# A nanobody against a DUF6265 family protein

The target is a DUF6265 family protein from a candidate division NC10 bacterium, and the sequence used may be just one domain of it.

Target sequence: MKTVGAWRGMISKFAMLGVLVAGLCASPVGTGGAPRAQIVPPGAGSKVTVGDLAWIAGRWRGTFGPYTADAVYMEPEANSIAGVGQVYQPGKTLVVELASLVQSTDGLTLYIRDFTPDLQPQETGAPITMKLTSATGNSWEFDNIVLGQAPVRTIITRTGDDTFASRSDVYDAQGKPSTIEIDYARAM

Starting nanobody (VHH): QVQLQESGGGLVQAGGSLRLSCAASGSISSINTMGWYRQAPGKEREFVATITSDGTTNYADSVKGRFTISRDNAKNTVYLQMNSLKPEDTAVYYCAVFVPSPRAGFVRLAYWGQGTQVTVSS

Computed backbone of the complex, before any changes:
Amino acid sequence: MKTVGAWRGMISKFAMLGVLVAGLCASPVGTGGAPRAQIVPPGAGSKVTVGDLAWIAGRWRGTFGPYTADAVYMEPEANSIAGVGQVYQPGKTLVVELASLVQSTDGLTLYIRDFTPDLQPQETGAPITMKLTSATGNSWEFDNIVLGQAPVRTIITRTGDDTFASRSDVYDAQGKPSTIEIDYARAM
Amino acid sequence: QVQLQESGGGLVQAGGSLRLSCAASGSISSINTMGWYRQAPGKEREFVATITSDGTTNYADSVKGRFTISRDNAKNTVYLQMNSLKPEDTAVYYCAVFVPSPRAGFVRLAYWGQGTQVTVSS
Repeated sequence: MKTVGAWRGMISKFAMLGVLVAGLCASPVGTGGAPRAQIVPPGAGSKVTVGDLAWIAGRWRGTFGPYTADAVYMEPEANSIAGVGQVYQPGKTLVVELASLVQSTDGLTLYIRDFTPDLQPQETGAPITMKLTSATGNSWEFDNIVLGQAPVRTIITRTGDDTFASRSDVYDAQGKPSTIEIDYARAM
Repeated sequence: QVQLQESGGGLVQAGGSLRLSCAASGSISSINTMGWYRQAPGKEREFVATITSDGTTNYADSVKGRFTISRDNAKNTVYLQMNSLKPEDTAVYYCAVFVPSPRAGFVRLAYWGQGTQVTVSS
């Protein structure tokens, strides 16, 4: 009875992308009677800076299921890291994603917008917004500020000089907890 | 727009029973999964049970054999019969509807109710 009711430690079937393609899981805004009762996240990430994530700059490639995920992150600048990604299978791009990691006095916030290949936005209203809530050594956890919105959380883990993993908690076809995990390698 | 309204929570003695219900209204897909998650103080929201539109059920191990999920498709209503309740079942229970994502049908978008408190006293 370990992890079925929680997202920790669970490896699912193939599922959707991590940070860069979280928008494939984006909820429609306008859940009229389901308010986003959001309490200010813990300030645990207030000591973490975008500089601590500077290692992510450059180009990366990962796979999950039939899909390839490409990402490019810029060097930290102006308390921010900007990134762009795409997810595709042979002959078809599914999504283009913009990511913006922004540092403020209360910590790091990850903003995500997803688009069709011709740049039609997939979210209505606010971007997917995730706050840094935990950081340990080589691992950074971002939690969605909208309770229950997928991705529920995304964990970035540096696994080597030229590798990292992205792990996102989502819901599968039966409404059960599921995890998308992508192992990225630096690409040339 | 989806509105979810839970009812049936309350205080009950250990070993007792409660029946939760949740009615969904608004613009929802006819192909959906309905279910229940719960959240105890200081813990993550955890899966309890789901039922698909074709009647397939899934249960968390901690509730199998004690809880039964059912639905009335005509009323878009899901029920959770909770028997043999334990103090560990104390939580806010959240109704959910899971619908296909427009772009990735194998991932579900979730709509949540506001929750109903269940307290099981020892």

The site centres on the target's strand residues from Tyr171 to Pro177, including the turn at Ala173 and Gln174, with the loop around Gly148 alongside. Numbering runs sequentially along each chain and follows no antibody scheme.

All structures and effects here are computed by comparing predicted interfaces, and none is measured. Each mutant is built from and compared with the reference, meaning the best design so far, initially the starting nanobody.

## CDR2 and CDR3 around the target's turn

Problem: Does Phe98Asn, in CDR3, weaken the predicted interaction with the target?

Solution: Yes, it weakens it greatly. The binder's Phe98 lies against the target's Tyr171 and Gly175, whereas the mutant cannot be placed reliably. A small polar amide probably cannot replace a ring covering an aromatic side chain and the exposed backbone of a glycine.

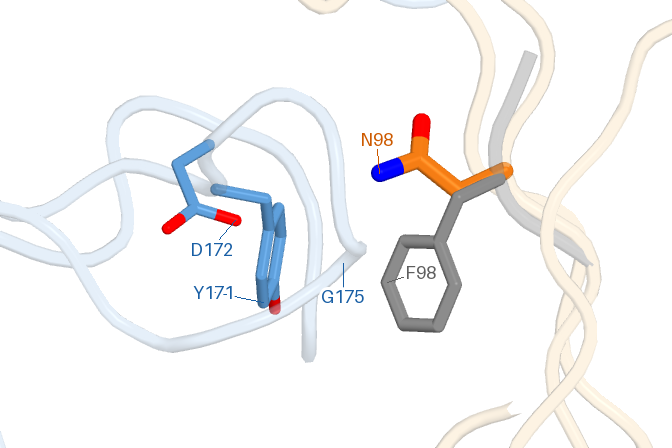
Phe98Asn overlaid on the reference pose, with the old side chain gray, the new one orange and the target's Tyr171, Asp172 and Gly175 blue. These views use one predicted model apiece and draw its polar contacts as dashes; the text goes by what most predictions agree on, which may be fewer bonds.

Problem: True or false: relative to the reference, Thr52Asn + Phe98Ser + Tyr111Trp, in CDR2 and CDR3, would favor modelled binding.

Solution: False; it is predicted to disfavor binding strongly. In the reference, the binder's Thr52 grazes the target's Gln174, and its Tyr111 rests on the target's Thr31. The mutant has no dependable pose. Losing the Phe98 ring again is a plausible cause, but the swaps cannot be separated.

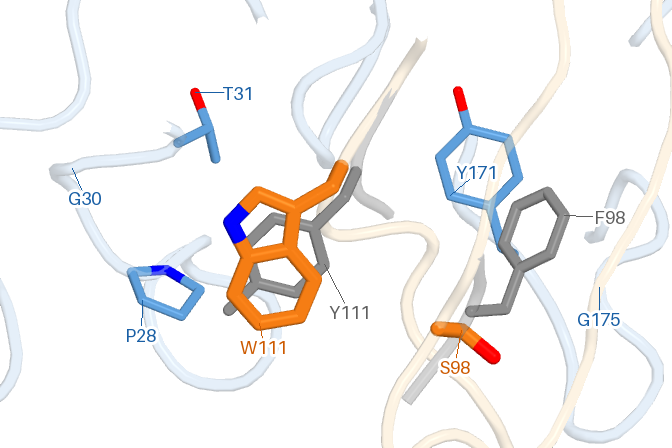
Phe98Ser and Tyr111Trp overlaid on the reference pose, with target Pro28, Thr31, Tyr171 and Gly175.

Problem: Can Thr52Ser + Thr56Ile + Pro102Phe, in the same two loops, be regarded as beneficial for predicted engagement?

Solution: No, it is modelled as detrimental, and its placement is uncertain. Of the original residues, only Thr52 reaches the target, and only lightly, so the contacts do not explain the loss.

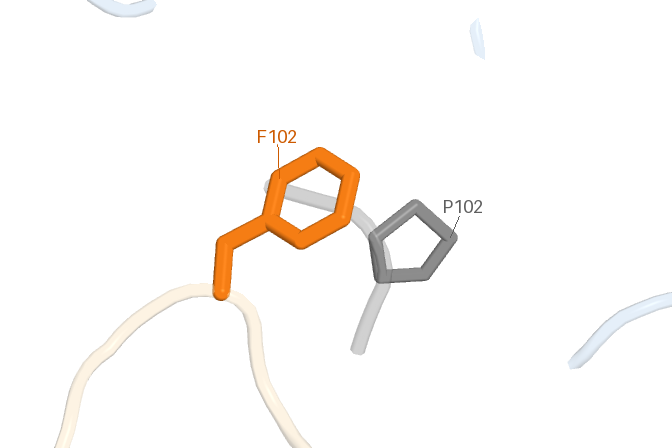
Pro102Phe overlaid on the reference pose, with no target residue close enough to draw.

Problem: Would Asn58Thr in CDR2 + Phe98Tyr + Leu109Pro in CDR3 be a step backward?

Solution: Yes, predicted binding worsens sharply. The binder's Asn58 meets the target's Lys176, Phe98 covers Tyr171 and Gly175, and Leu109 meets the target's Ser27 and Pro28. All these positions change together and no trustworthy pose emerges, so no single swap can be blamed.

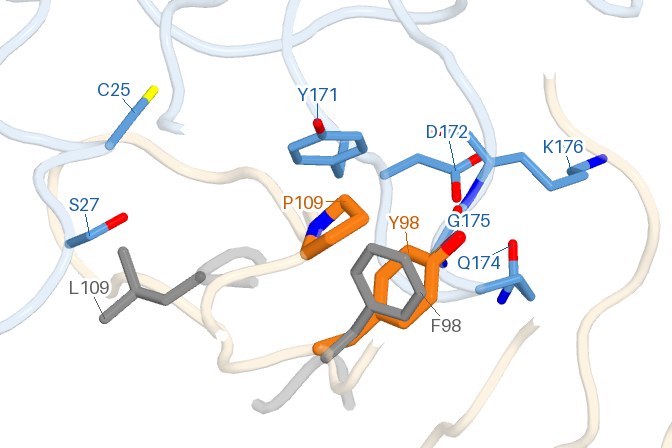
Phe98Tyr and Leu109Pro overlaid on the reference pose, with target Cys25, Ser27, Tyr171 and Gly175.

Problem: Does Thr50Leu, in CDR2, weaken the modelled interaction?

Solution: Yes, by a wide margin. The binder's Thr50 hydrogen-bonds to the backbone of the target's Gln174 and sits against Gly175, while the mutant finds no convincing position. Leucine lacks the hydroxyl and is bulkier, which probably suits this close approach to the backbone poorly.

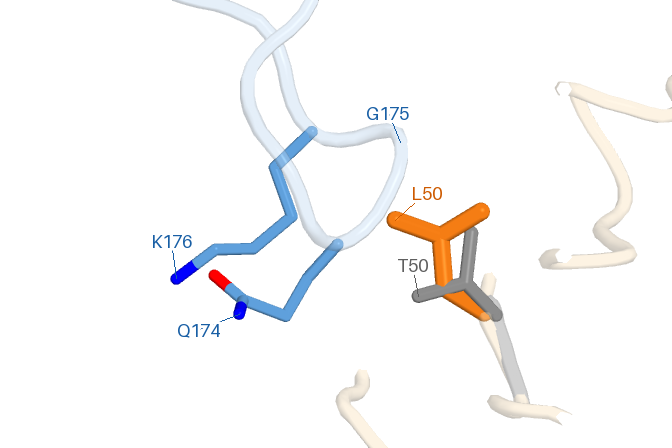
Thr50Leu overlaid on the reference pose, with target Gln174, Gly175 and Lys176.

Problem: True or false: Leu109Pro alone, in CDR3, would favor predicted binding.

Solution: False; it is expected to disfavor binding strongly. Leucine touches the target's Ser27 and Pro28, and with proline the pose becomes unreliable. Proline restricts the backbone and removes its amide hydrogen, so it may distort CDR3. This swap could by itself account for the earlier triple mutant containing it.

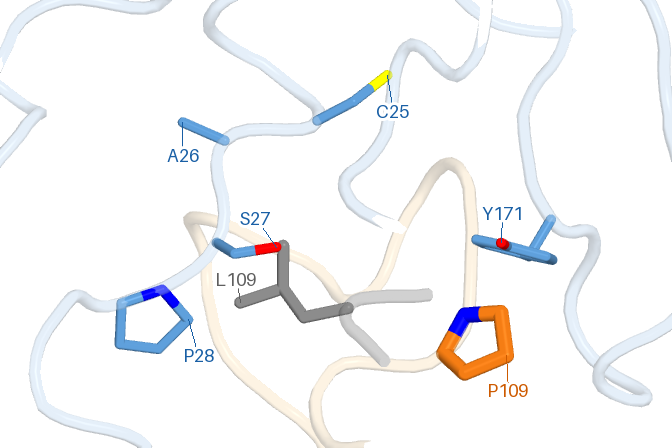
Leu109Pro overlaid on the reference pose, with target Cys25, Ser27, Pro28 and Tyr171.

Problem: Can Ala110Gly, in CDR3, be regarded as beneficial for engagement?

Solution: No, it is predicted to be inconsequential. The binder's alanine touches the target's Tyr171, whereas glycine, in a shifted pose, only brushes Gln149. The methyl group seems to contribute little.

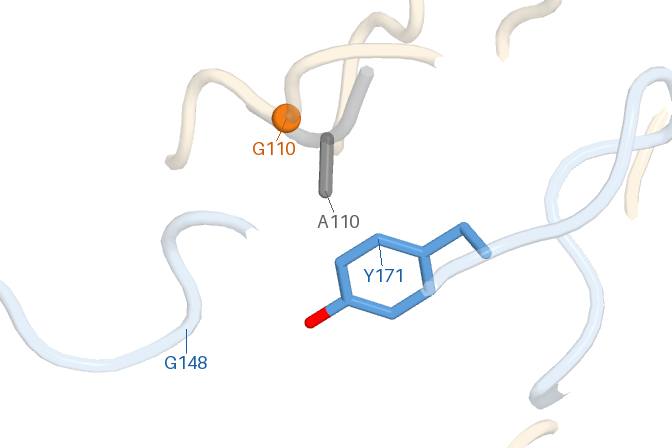
Ala110Gly, with target Gly148 and Tyr171.

Problem: Would Asn58Trp, in CDR2, be a step backward?

Solution: No, it is a predicted step forward and becomes the reference. Asparagine reaches only the target's Lys176, while tryptophan lies against Gln174 as well. Its broad ring plausibly suits the carbon stretches of these long polar side chains. The pose also shifts, adding backbone hydrogen bonds from the binder's Phe106 to the target's Ala173 and from its Ala110 to the target's Gln149, which may share in the gain.

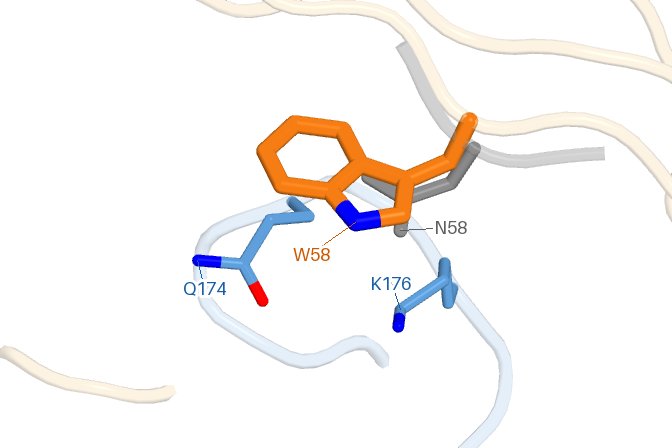
Asn58Trp, with target Gln174 and Lys176.

## CDR3 between the target's strand and neighbouring loops

Problem: Does Pro102Phe + Arg108Tyr + Leu109Glu, all in CDR3, weaken the predicted interaction?

Solution: No, the modelled interaction is essentially unaffected. Phe102 leans on the target's Gln122 and Glu123, where proline only skimmed Gln122. Tyr108 keeps arginine's backbone bond to the target's Tyr171, loses its hydrogen bond to Ala173, and lies along Tyr171 to Ala173. Position 109 trades the target's Cys25 for Gln149 and Ala150, bonding to the latter's backbone.

Losses elsewhere may offset these contacts, including the salt bridge from the binder's Glu44 to the target's Arg153 and the bond from Phe106 to Ala173. The reference stays.

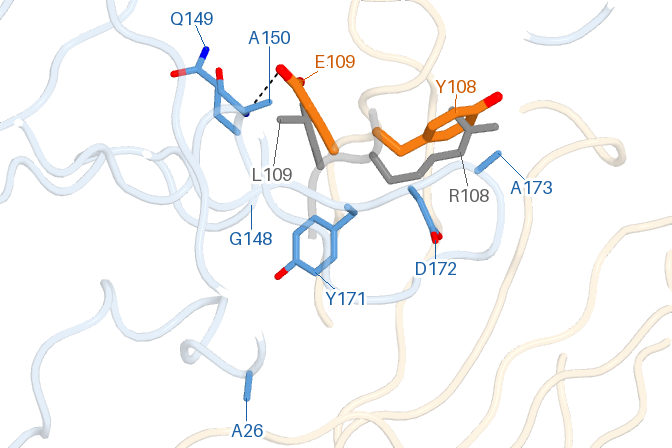
Arg108Tyr and Leu109Glu, with target Gln149, Ala150, Tyr171, Asp172 and Ala173.

Problem: True or false: Tyr111Phe, in CDR3, would favor modelled binding.

Solution: False; predicted binding is about the same. In this reference Tyr111 has no lasting contact with the target, and phenylalanine makes none either, so the hydroxyl appears dispensable.

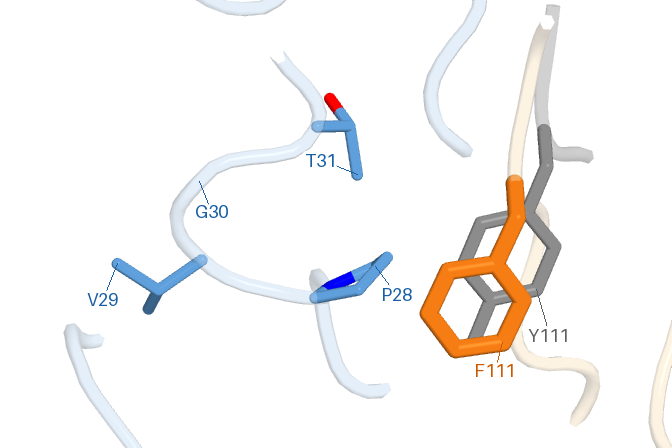
Tyr111Phe, with target Pro28, Val29, Gly30 and Thr31.

Problem: Can Phe98Trp, in CDR3, be regarded as beneficial for engagement?

Solution: No, it is predicted to be highly detrimental. Phenylalanine's fit against the target's Tyr171 and Gly175 gives way to an uncertain pose. Since the smaller asparagine also fares badly, this spot probably needs a nonpolar ring of just the right size.

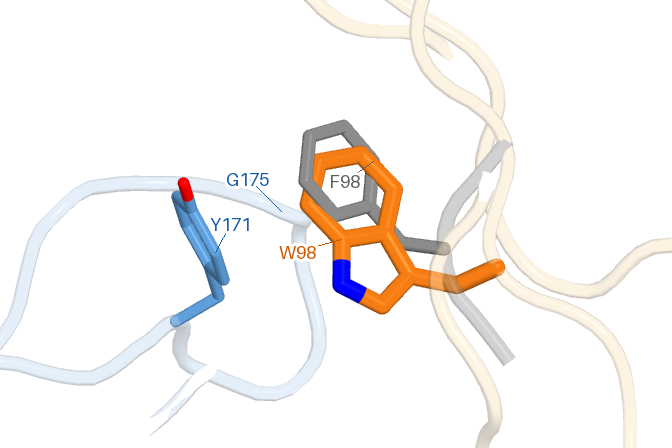
Phe98Trp overlaid on the reference pose, with target Tyr171 and Gly175.

Problem: Would Ala104Phe + Arg108Tyr + Leu109Glu, all in CDR3, be a step backward?

Solution: No, it is a predicted step forward, and all three swaps enter the reference. Ala104 only skims the target's Met16, Leu17 and Leu24, while phenylalanine settles against the nonpolar Val19 and Ala150. Tyr108 again lies along the target's Tyr171 to Ala173, and Glu109 again leaves Cys25 for Gln149 and a hydrogen bond to the Ala150 backbone.

As the pose shifts, the binder's Arg103 leaves the target's Gln122 for Glu123, Ile128 and the Ala150 backbone, while Phe106 loses its bond to Ala173. No single swap can take the credit.

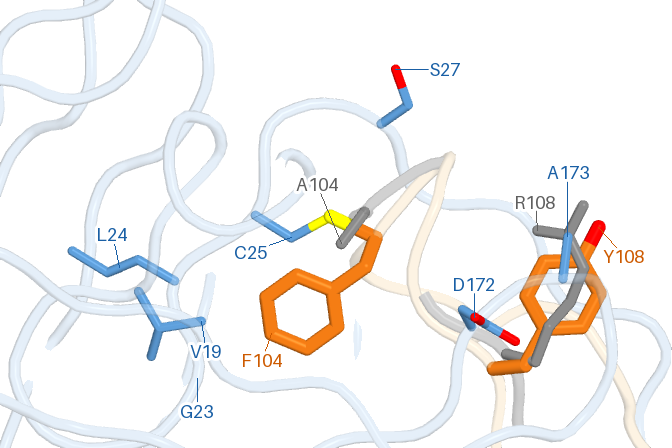
Arg108Tyr and Ala104Phe, with target Val19, Leu24, Asp172 and Ala173.

Problem: Does reverting with Phe104Ala weaken the predicted interaction?

Solution: No, the modelled interaction is essentially unaffected. Alanine gives up the target's Val19 and Ala150 for glancing contact with Lys13 and Leu17, and the binder's Arg103 loses a salt bridge to the target's Glu123. Phe104 stays in the reference, but its ring alone seems not to explain the preceding gain.

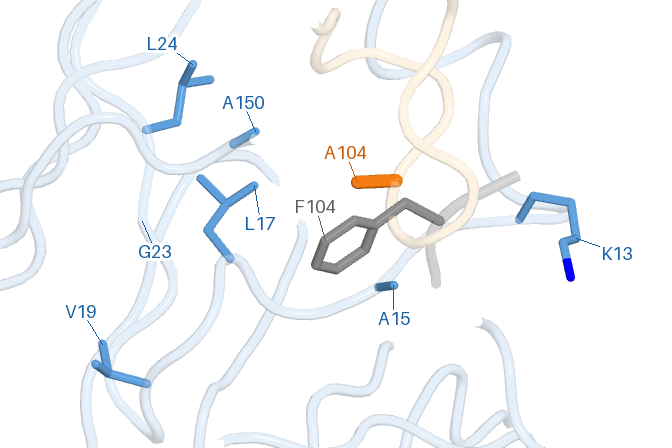
Phe104Ala, with target Lys13, Leu17, Val19 and Ala150.

## CDR1 and CDR3

Problem: True or false: Ser27Gly, in the binder's CDR1, would favor predicted binding.

Solution: False; modelled binding hardly changes. Neither residue makes steady contact with the target. The binder's Thr50 gains packing against the target's Gln174, to no evident effect.

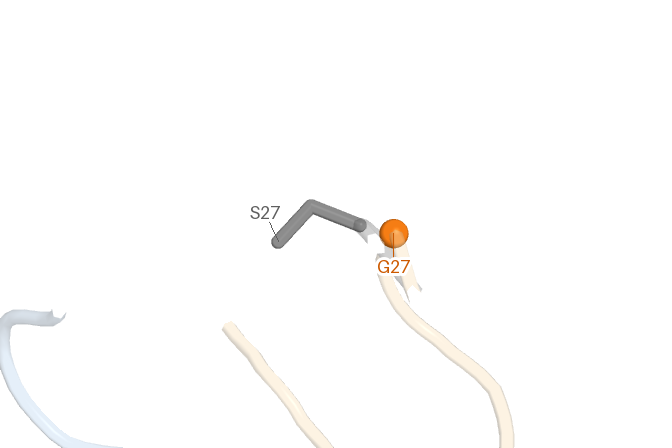
Ser27Gly, with the old binder overlaid on the new pose and no target residue close enough to draw.

Problem: Can Thr33Phe in CDR1 + Phe104Met + Glu109Ala in CDR3 be regarded as beneficial?

Solution: No, it is predicted to be very detrimental. The binder's Thr33 bonds to the backbone of the target's Ala173 and touches Gln174, Phe104 meets Val19 and Ala150, and Glu109 bonds to Ala150. The mutant cannot be positioned with confidence. Since position 104 tolerates alanine, crowding at 33 or the lost glutamate seems a likelier cause, though neither is isolated.

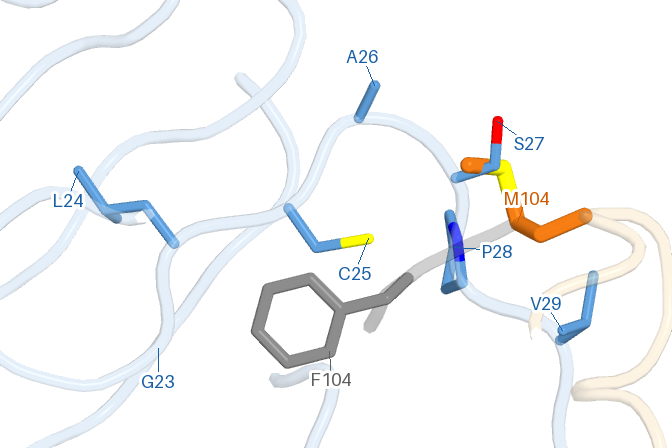
Phe104Met overlaid on the reference pose, with target residues Gly23 to Val29.

Problem: Would Tyr108Leu, in CDR3, be a step backward?

Solution: No, the prediction is more like standing still. Leucine keeps the backbone bond to the target's Tyr171 and still covers Asp172 and Ala173. Packing against Tyr171 goes, as do the contacts of the binder's Thr33 with Ala173 and Gln174. An aromatic ring thus appears optional here.

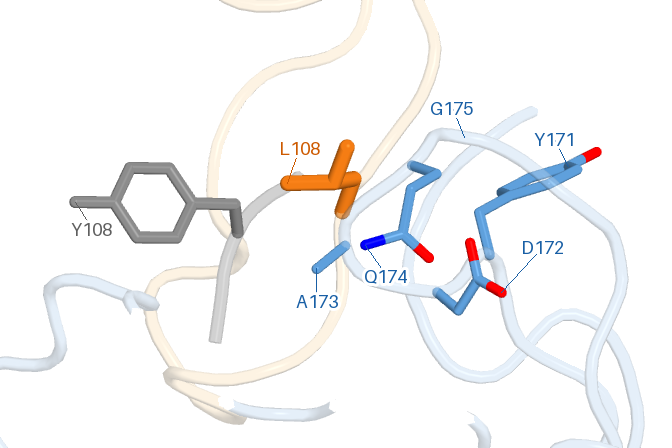
Tyr108Leu, with target residues Tyr171 to Gly175.

Problem: Does Ile31Ser, in the binder's CDR1, weaken the modelled interaction?

Solution: No, the predicted interaction tightens, and this mutant becomes the reference. The pose shifts, but neither residue touches the target consistently, so the contacts leave the gain unexplained. An indirect effect on loop shape is possible.

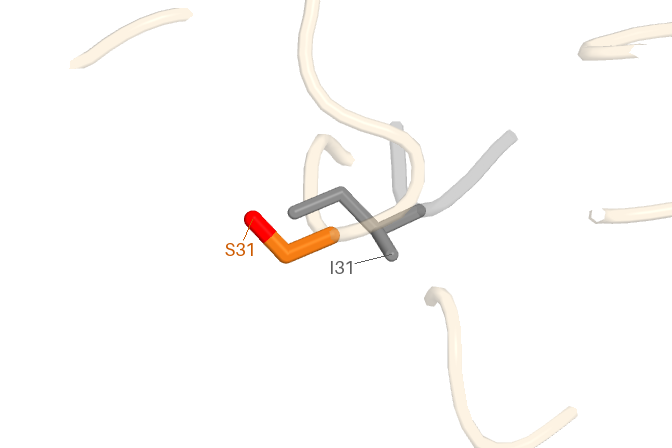
Ile31Ser, with no target residue close enough to draw.

Problem: True or false: Tyr108Asn + Glu109Asp + Ala110Gly, all in CDR3, would favor predicted binding.

Solution: False; it is expected to disfavor binding strongly. Asn108 replaces tyrosine's packing along the target's Tyr171 to Ala173 with hydrogen bonds to the Asp172 and Ala173 backbone. Asp109 still bonds to Ala150 but no longer rests against it, and Gly110 loses Tyr171. The binder's Thr33 also lets go, although that was tolerated with Tyr108Leu.

The backbone bonds to the target's Tyr171 and Gly148 survive, so the combined loss of side-chain packing is the likely cause, with no one swap singled out.

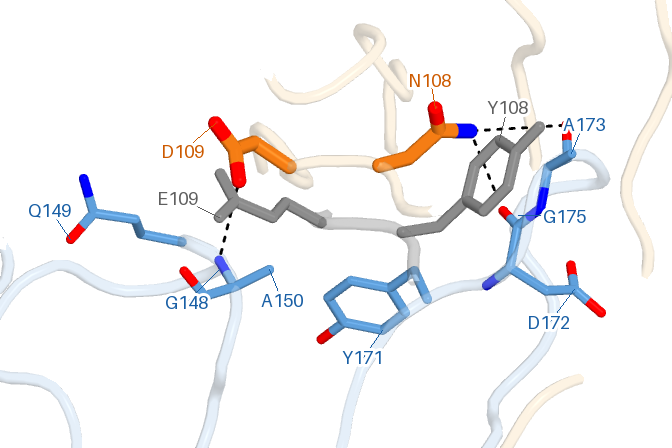
Tyr108Asn and Glu109Asp, with target Gln149, Ala150, Tyr171, Asp172 and Ala173.

## What the target wants from a binder

The best design carries Ile31Ser + Asn58Trp + Ala104Phe + Arg108Tyr + Leu109Glu. It is predicted to bind far better than the starting nanobody, and its interface is modelled with confidence.

Final sequence: QVQLQESGGGLVQAGGSLRLSCAASGSISSSNTMGWYRQAPGKEREFVATITSDGTTWYADSVKGRFTISRDNAKNTVYLQMNSLKPEDTAVYYCAVFVPSPRFGFVYEAYWGQGTQVTVSS

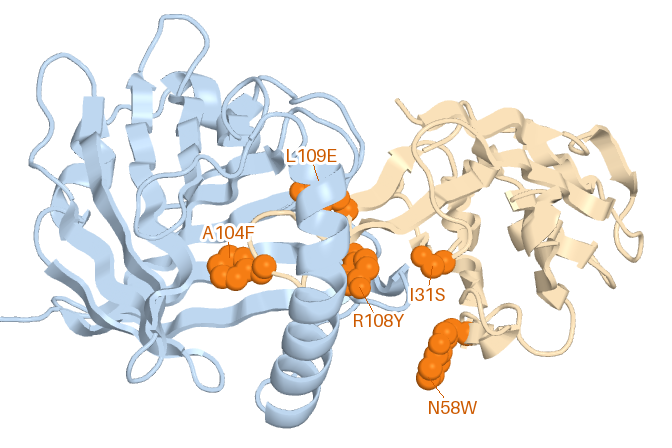
The final complex, with the target pale blue, the binder pale orange and the side chains that differ from the start as orange spheres.

The predictions favor a close fit around the target's Tyr171 to Pro177. On the binder, that means phenylalanine at 98 against Tyr171 and Gly175, a small hydrogen-bonding threonine at 50, and a broad tryptophan at 58 over Gln174 and Lys176. The binder's framework residues Tyr37, Phe47 and Trp112 surround this patch, and its Glu44 pairs with the target's Arg153, though none of these was varied.

In CDR3, the favored arrangement has backbone bonds from 108 to the target's Tyr171 and from 110 to Gly148. Tyrosine or leucine supplies packing at 108, and glutamate at 109 reaches the Ala150 backbone. The binder's Phe106 meets the target's Phe64, Tyr67 and Ile180, and its Arg103 forms a salt bridge with Asp114. Phe104 ends up against the target's Val87 and Val95, although alanine served about as well earlier. Serine is preferred to isoleucine at binder position 31, for unclear reasons, while 27 and 111 tolerate the modest swaps tried alone.

The predictions argue against replacing Phe98 with a smaller polar or a larger residue, placing leucine at 50 or proline at 109, and shrinking positions 108 to 110 all at once.